# Mutating an antibody against a winged helix-turn-helix protein

The surface covered by this antibody ran from a helical face of the target, across a loop, and onto neighbouring strands. It mixed exposed hydrophobic side chains with acidic and basic ones. The target was a winged helix-turn-helix domain-containing protein from Nitrosomonadales, possibly a single domain of it, and the binder was an Fv of paired heavy-chain and light-chain variable domains. Every structure and every outcome described here was computed rather than measured.

Target sequence: MEKIKPISQRLRLLELVRLQPFTTLDARRMGIMNPAQRISELCKQGHPIDTIKTWRTDERGHAHYVAMYVWNPQQKRQGELWN

Starting antibody: VH: QVQLVQSGAEVKKPGASVKVSCKASGYTVIFYYSSWVRQAPGQGLEWMGVISPDGSTTYAQKLQGRVTMTTDTSTSTAYMELRSLRSDDTAVYYCARSFVGLGAVWGQGTTVTVSS VL: DIQMTQSPSSLSASVGDRVTITCRASEDVSYFLSWYQQKPGKAPKLLIYAAKYLGTGVPSRFSGSGSGTDFTLTISSLQPEDFATYYCQQNNGYSTFGQGTKLEIK

This is the structural model for those sequences.
């Protein structure tokens, strides 16, 4: 598996978050070890991604405090109110 | 625009095994969960298990020891094998894929009939 | 296993009605709750994920709410194509489905 550059990781996460929500655990299982920084970069580019902190139980029954990333196109409507 | 195409219907005798395939077509991301769900005639949905992007598996407790889920990333195909079949395993078997173990995209279903 | 209990088990309603279906988890599942619609002979279709977010192409008359143990699916104005069976699913760790709610048109 080739080493993924930060730009490629951002594009992969953008594609994924538009399909369904995912957590930091899911991203790490895909080989993206700093998903929070990649999502922050996408948000600065104007992509409407919510971050929800919550507990996620893994397959062994252990709970992890994770970020869940969710596509939320309604963020644009809030910004439009100030024009 | 991802489609999941499952293998065809199977008729099996008690004690046999069945292996159902689920191939993704179209544009494919190889980093997703593959879940298996079955539905007996006239009944609700029953979660069977999931295989994670890293190859780890989680199975429903009642199926532990009888079920194996695998993937072949070169063909974008997920497999579910159920062994020691019983008549109450008669069901439609669905595969579903997503990034968090949800059913965002579903296969068409595979009918497995177990009868003497 | 976490049990998911849906209420009601079946429901008759008229076109234009507001319909509410509930799902209760035996343990806290946070936001990891989805809703599916299934028509006879068809695979399930995702309606709601993460308790409240609409799936792709799902009409805005569908909405979801709740967290923890109590969740609600609402159809604000029932259409003829909405008769189906509805399932909730939790996936916080292992996954389980509710028993289903059959929605019939009066």
């Amino acid at each position: 598996m080739e080493k993924i550059k930060p730009i490629s990781q951002r594009l992969r996460l953008l594609e994924l978050v538009r399909l369904q929500p995912f957590t930091t655990l899911d991203a790490r299982r895909m080989g993206i070890m700093n998903p929070a920084q990649r999502i922050s970069e996408l948000c600065k580019q104007g992509h409407p991604i919510d971050t929800i902190k919550t507990w996620r139980t893994d397959e062994r029954g252990h709970a992890h405090y994770v970020a869940m990333y969710v596509w939320n196109p309604q963020q644009k409507r809030q910004g439009e109110l100030w024009n | 625009q991802v489609q999941l195409v499952q293998s065809g219907a199977e008729v099996k005798k008690p004690g046999a095994s069945v292996k159902v395939s689920c191939k993704a077509s179209g544009y494919t991301v190889i980093f997703y969960y593959s879940s298996w769900v079955r539905q007996a005639p006239g009944q609700g949905l029953e979660w069977m298990g999931v295989i994670s992007p890293d190859g780890s598996t989680t199975y429903a407790q009642k199926l532990q020891g009888r079920v194996t889920m695998t993937t072949d990333t070169s063909t974008s195909t997920a497999y579910m094998e159920l062994r020691s079949l019983r008549s109450d395993d008669t069901a439609v078997y669905y595969c579903a894929r997503s990034f968090v173990g949800l059913g965002a995209v579903w296969g068409q279903g595979t009918t497995v009939t177990v009868s003497s | 296993d976490i049990q998911m209990t849906q209420s009601p088990s079946s429901l008759s309603a008229s076109v234009g009605d507001r319909v509410t279906i509930t799902c209760r988890a035996s343990e806290d599942v946070s936001y990891f709750l989805s809703w599916y619609q299934q028509k006879p002979g068809k695979a399930p279709k995702l309606l709601i994920y993460a308790a409240k977010y609409l799936g792709t192409g799902v009409p805005s008359r569908f909405s979801g709410s709740g967290s923890g143990t109590d969740f609600t699916l609402t159809i604000s104005s029932l259409q003829p194509e909405d008769f189906a069976t509805y399932y909730c699913q939790q996936n916080n760790g292992y996954s389980t489905f509710g028993q289903g709610t059959k929605l019939e048109i009066k």

Residues are numbered sequentially along each chain, not by a standard antibody scheme. At the start, the heavy chain lay mainly on the helical face, around target E15, L16, L19, D26, R29 and M30. The light chain lay mainly on the strands, around target I52, T54, R56, M68 and V70. Each variant was made from the best design so far and compared with it.

## 1. Heavy-chain R97S

Heavy-chain R97, in CDR-H3, only grazed target Q20. The R97S mutant looked like a wash for predicted binding. Serine grazed the same residue, which suggested that the long, charged side chain contributed little in this pose. The starting design was retained.

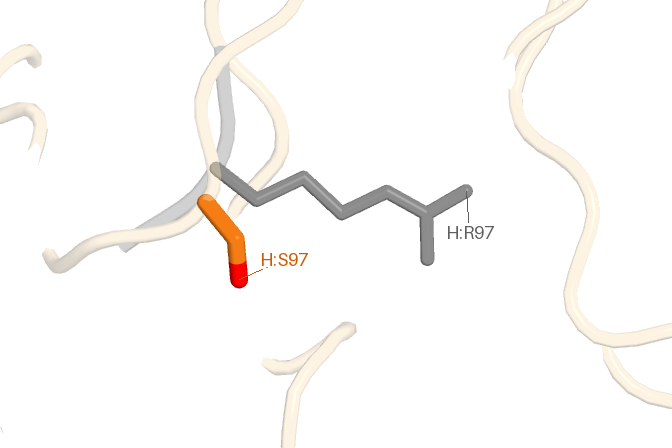
Heavy-chain R97S, with no target residue near enough to draw; close-ups show the old side chain in gray, the new one in orange and target residues in blue. Each close-up shows one of several predicted models, with close polar atoms joined by dashes; the text counts only contacts that most of the models share.

## 2. Heavy-chain V100S

Heavy-chain V100, also in CDR-H3, packed against target F22. Against the target, V100S made for a better predicted binder. Serine only brushed target P21, D26 and R56, while heavy-chain T58 gained a contact with target E59. A small polar residue may have suited these partly charged surroundings better than valine, although the contacts did not clearly explain the gain. V100S was carried forward.

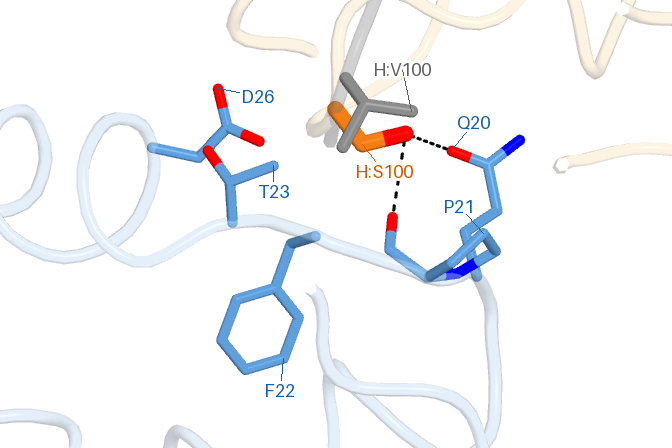
Heavy-chain V100S with target Q20, P21, F22, T23 and D26.

## 3. Light-chain F32R

Light-chain F32, in CDR-L1, rested its ring on target T23, T54, R56 and M68. F32R seemed to hurt predicted binding severely, and the complex could no longer be placed with confidence. With no reliable new contacts to inspect, the likeliest explanation was that arginine removed a broad nonpolar surface and brought a positive charge near target R56. Phenylalanine was kept.

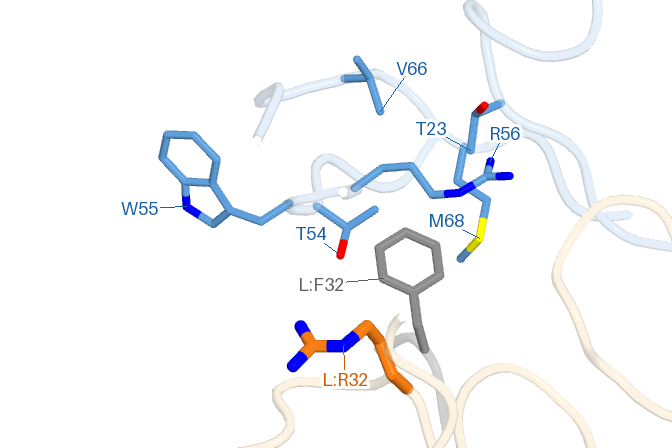
Light-chain F32R with target T23, T54, W55, R56, V66 and M68.

## 4. Heavy-chain F99D

Heavy-chain F99, in CDR-H3, lay against target L16, L19 and Q20. The prediction for F99D was a worse binder. Aspartate still reached L16 and Q20 but lost L19. A carboxylate is costly to remove from water, and a leucine-rich patch probably offered it little in return. The mutation was dropped.

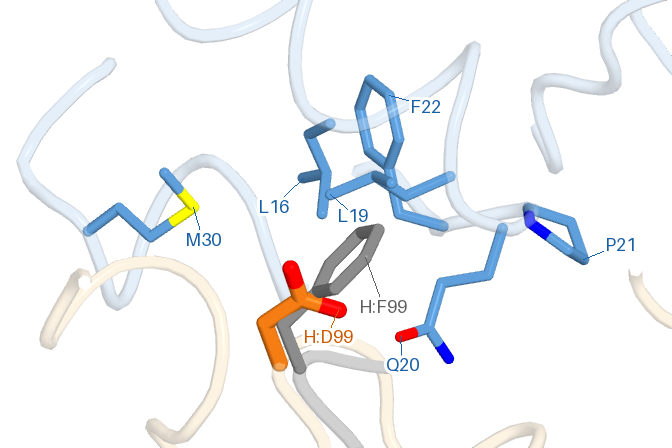
Heavy-chain F99D with target L16, L19, Q20, P21, F22 and M30.

## 5. Heavy-chain Y33R

Heavy-chain Y33, in CDR-H1, hydrogen-bonded to target D26 and R29 and also packed against D26. The Y33R mutant looked like a step backward in predicted binding. Arginine formed a salt bridge with target E59, but it also came close to the positive charges of target R29 and R56. Repulsion and the lost hydrogen bonds apparently outweighed the new ion pair. Tyrosine, whose neutral hydroxyl can both donate and accept hydrogen bonds, stayed in place.

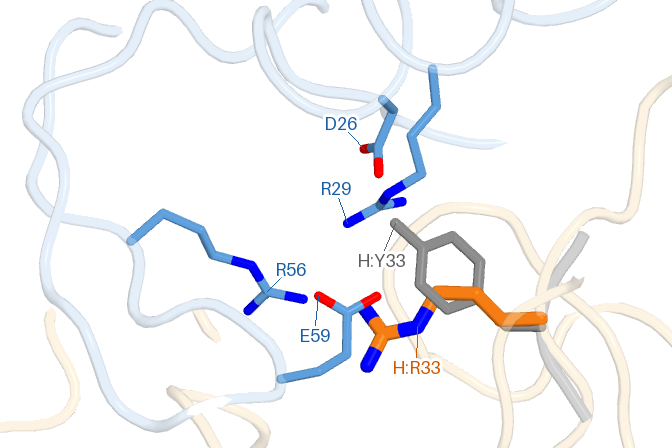
Heavy-chain Y33R with target D26, R29, R56 and E59.

## 6. Light-chain S30L

Light-chain S30, in CDR-L1, sat against target T54 and hydrogen-bonded to it. S30L made for a far worse predicted binder, with no dependable binding arrangement. Leucine has no hydroxyl to continue the bond, and its bulk may have crowded the strand. Added hydrophobicity seemed a poor substitute for a close polar fit, and serine was retained.

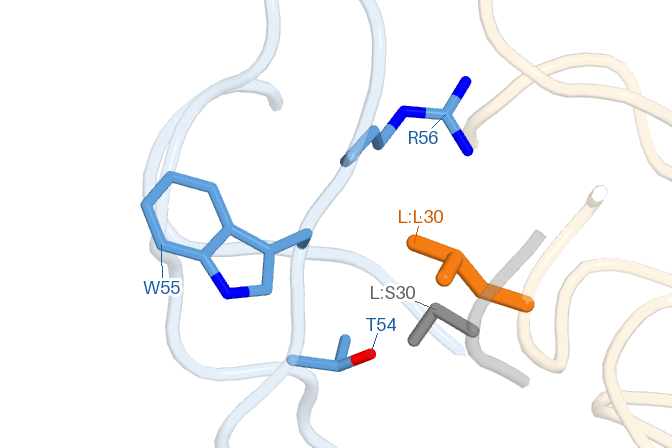
Light-chain S30L with target T54, W55 and R56.

## 7. Heavy-chain Y32S

Heavy-chain Y32, in CDR-H1, had no consistent contact with the target. Y32S seemed neutral for predicted binding. Serine found no steady partner either. Elsewhere, heavy-chain Y27 gained packing and a hydrogen bond with target E15, while light-chain F32 lost touch with target M68. These changes may have offset each other, and the best design so far was unchanged.

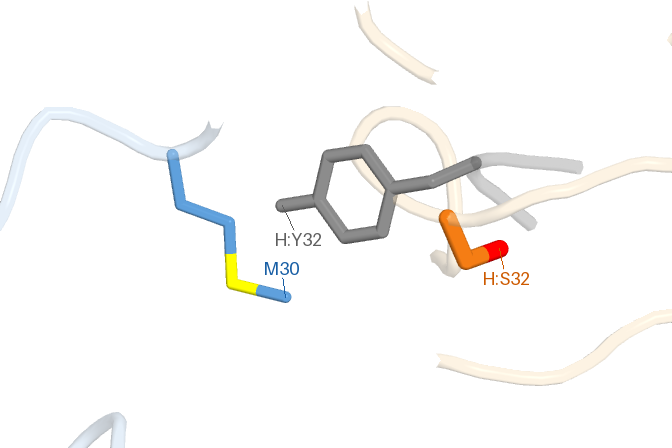
Heavy-chain Y32S with target M30.

## 8. Heavy-chain L102P

Heavy-chain L102, in CDR-H3, packed against target P21. With L102P, the prediction was a better binder. The antibody shifted on the target, and proline settled against target L19. Heavy-chain Y32 now reached target L16 and L19, and heavy-chain D54 formed a salt bridge with target R29. In exchange, heavy-chain T58 lost target E59, light-chain A50 lost target M68, and light-chain Y53 lost target I52.

Proline restricts the backbone, so it may have held CDR-H3 in a shape that seated the heavy chain better on the helical face. L102P joined V100S in the best design so far.

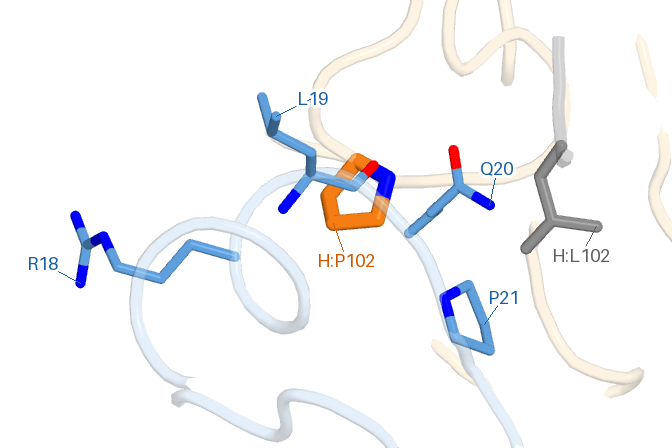
Heavy-chain L102P with target R18, L19, Q20 and P21, the old binder laid onto the new pose.

## 9. Heavy-chain Y32H

In the shifted pose, heavy-chain Y32 lay on target L16 and L19. The Y32H mutant looked about level with its parent in predicted binding. Histidine kept L19 and touched target E15 in place of L16. Light-chain Y53 regained target I52, while heavy-chain Y33 lost its hydrogen bond to target D26. The smaller ring seemed an adequate substitute at a position that had also tolerated serine in the earlier pose. With no gain, tyrosine remained.

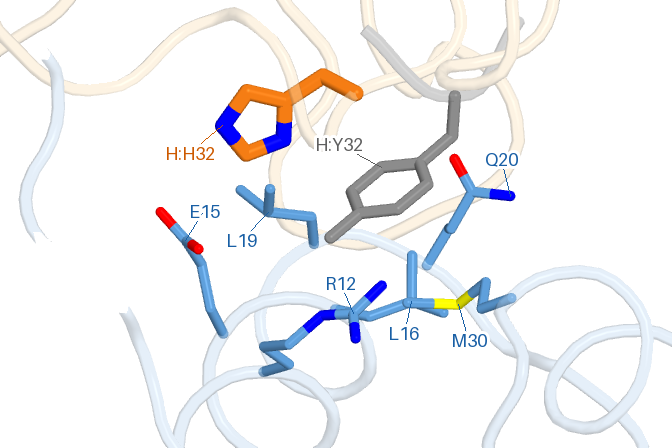
Heavy-chain Y32H with target R12, E15, L16, L19, Q20 and M30.

## 10. Heavy-chain G101S

Heavy-chain G101, in CDR-H3, skimmed target L19, Q20 and P21. Against the target, G101S made for a weaker predicted binder. The pose moved, leaving serine in marginal contact with target R56, and heavy-chain Y32, S98 and P102 all lost target L19. New packing of heavy-chain Y33 on target D26, light-chain A50 on target M68 and light-chain Y53 on target I52 did not appear to compensate. Glycine probably allowed a close approach or a backbone turn that serine could not, and it was kept.

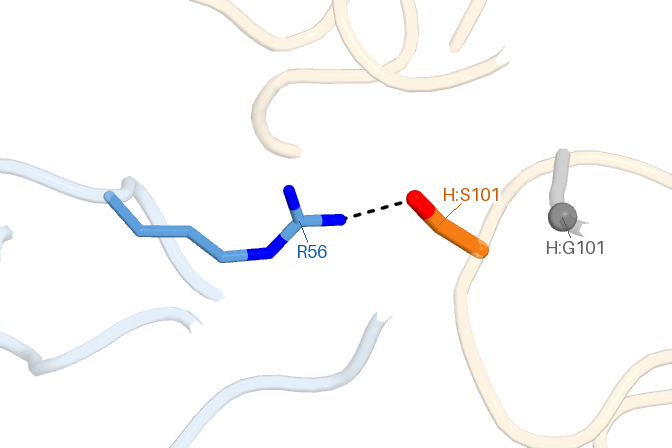
Heavy-chain G101S with target R56, the old binder laid onto the new pose.

## 11. Heavy-chain S98G

Heavy-chain S98, in CDR-H3, packed against target L19 and hydrogen-bonded to target Q20. S98G seemed to help predicted binding. Glycine itself made only glancing contact with those residues. However, heavy-chain P53 gained packing on target M30, and the backbone of heavy-chain G103 formed a hydrogen bond with the backbone of target R18. Removing the side chain may have freed the loop to settle more favorably, at the cost of a local bond. S98G was carried forward with V100S and L102P.

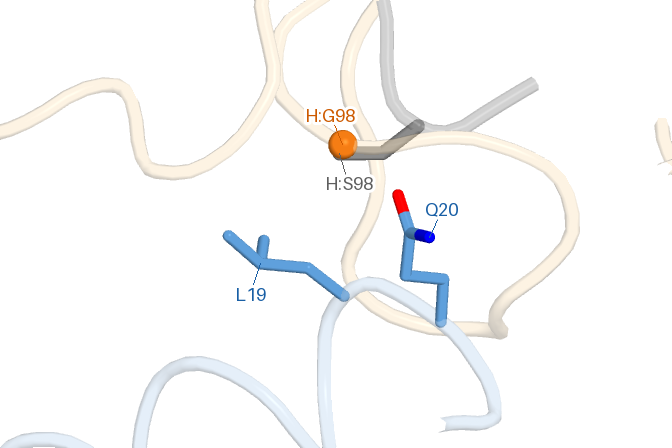
Heavy-chain S98G with target L19 and Q20.

## 12. Heavy-chain G103R

Heavy-chain G103, in CDR-H3, made the new backbone hydrogen bond to target R18. The prediction for G103R was a far worse binder. The bond disappeared, and the introduced arginine lay near the like charge of R18. Repulsion, added bulk and the loss of glycine's backbone freedom could all have contributed. The mutation was discarded.

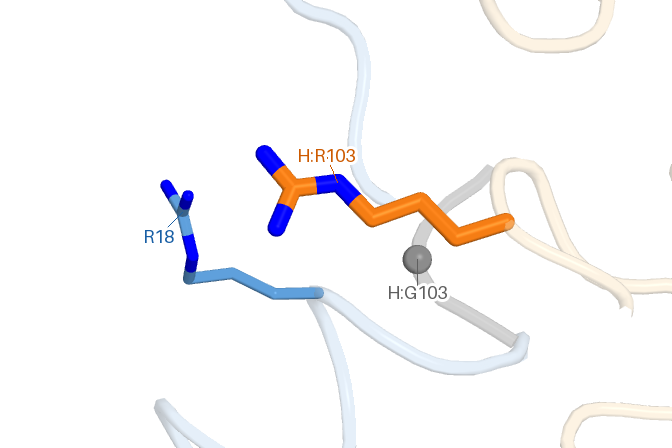
Heavy-chain G103R with target R18.

## 13. Light-chain Y49S

Light-chain Y49, a framework residue, packed against target P21 and V70 and hydrogen-bonded to the backbone of target W71. The Y49S mutant looked like a setback for predicted binding. Serine just brushed target Q20 and P21, and the antibody changed position. Heavy-chain Y33 and P53 gained contacts around target D26 and R29, but heavy-chain Y32 lost target E15, L16 and L19. Serine has a hydroxyl but lacks tyrosine's reach and ring, which probably helped to anchor the whole pose. Tyrosine was retained.

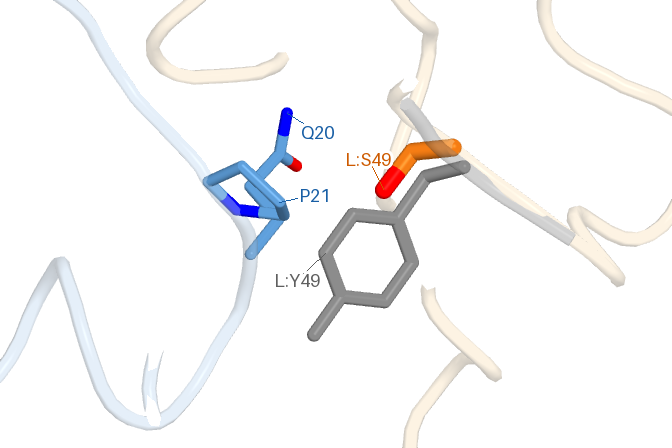
Light-chain Y49S with target Q20 and P21, the old binder laid onto the new pose.

## 14. Light-chain Y31K

Light-chain Y31, in CDR-L1, covered target I52 and M68. Y31K made for a poorer predicted binder. Lysine touched the same residues, although heavy-chain Y33 lost its hydrogen bond to target D26. The local contacts did not explain the decline, but a flexible, charged chain may have covered this hydrophobic patch less well than a ring. The mutation was not kept.

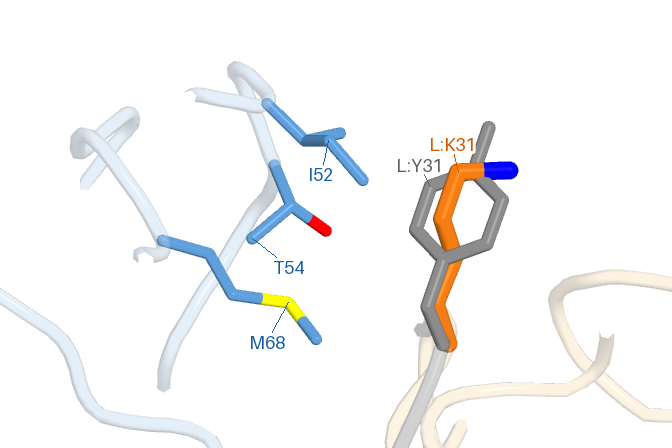
Light-chain Y31K with target I52, T54 and M68.

## 15. Light-chain Y31E

Y31E placed the opposite charge at the same light-chain position, where tyrosine lay over target I52 and M68. It seemed to hurt predicted binding. Glutamate gave up that packing for a hydrogen bond to target T54. Light-chain Y53 also lost its packing on target D50, while heavy-chain Y33 gained packing on target D26. Since both charges fared worse, the patch probably preferred an uncharged ring, and tyrosine stayed.

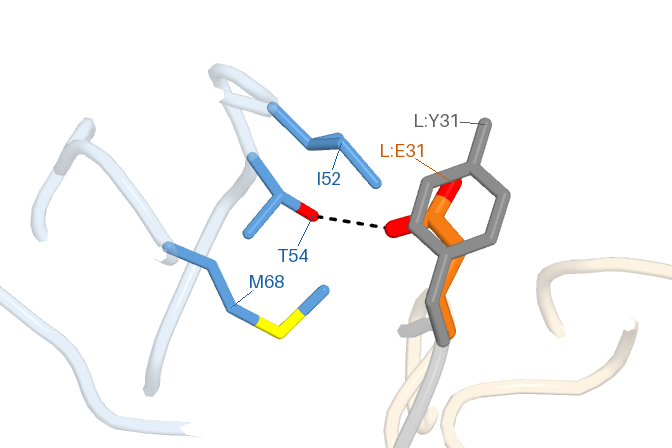
Light-chain Y31E with target I52, T54 and M68.

## 16. Light-chain A50K

Light-chain A50, in CDR-L2, sat against target V70. For A50K, the prediction was a far worse binder, and no trustworthy pose emerged. A snug nonpolar site that suited a methyl group probably had neither room for lysine nor a partner for its charge. Alanine was retained.

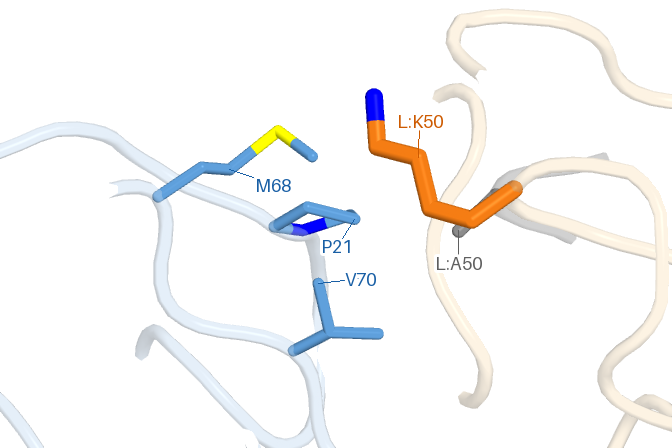
Light-chain A50K with target P21, M68 and V70.

## The resulting design

The best design overall was the heavy-chain S98G/V100S/L102P mutant. It was predicted to bind far better than the starting antibody, and its interface was modelled with confidence. All of its mutations lay in CDR-H3, and the light chain was unchanged.

Final antibody: VH: QVQLVQSGAEVKKPGASVKVSCKASGYTVIFYYSSWVRQAPGQGLEWMGVISPDGSTTYAQKLQGRVTMTTDTSTSTAYMELRSLRSDDTAVYYCARGFSGPGAVWGQGTTVTVSS VL: DIQMTQSPSSLSASVGDRVTITCRASEDVSYFLSWYQQKPGKAPKLLIYAAKYLGTGVPSRFSGSGSGTDFTLTISSLQPEDFATYYCQQNNGYSTFGQGTKLEIK

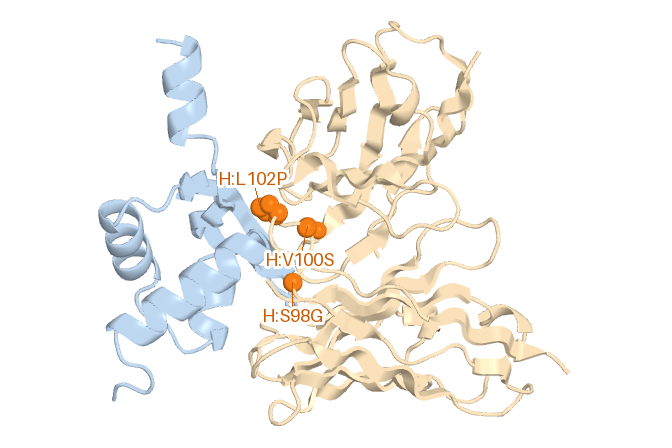
The whole final complex, with the target in pale blue, the binder in pale orange and side chains that differ from the start as orange spheres.

## What the predictions favored

On the helical face, the predictions favored a compact CDR-H3: glycine at heavy-chain 98, 101 and 103, serine at 100 and proline at 102. In the final model, this loop made backbone hydrogen bonds to target R18 and Q20, and heavy-chain P102 rested on target W71. Heavy-chain F99 was preferred to aspartate. Heavy-chain Y32 spread across target R12, E15, L16, L19 and M30, although histidine had served about as well in an earlier design. Near target D26 and R29, neutral heavy-chain Y33 was preferred to arginine, with heavy-chain D54 and S56 engaging R29.

On the strands and adjoining loop, the predictions favored aromatic rings at light-chain 31, 32 and 49, covering target P21, T23, I52, M68 and V70. Beside them belonged small residues: a hydrogen-bonding serine at light-chain 30 for target T54, and alanine at light-chain 50 against target V70.

The changes to avoid were positive charge near target R18, R29 or R56, charge of either sign over the hydrophobic patches, and added bulk where glycine, alanine or serine already fitted closely.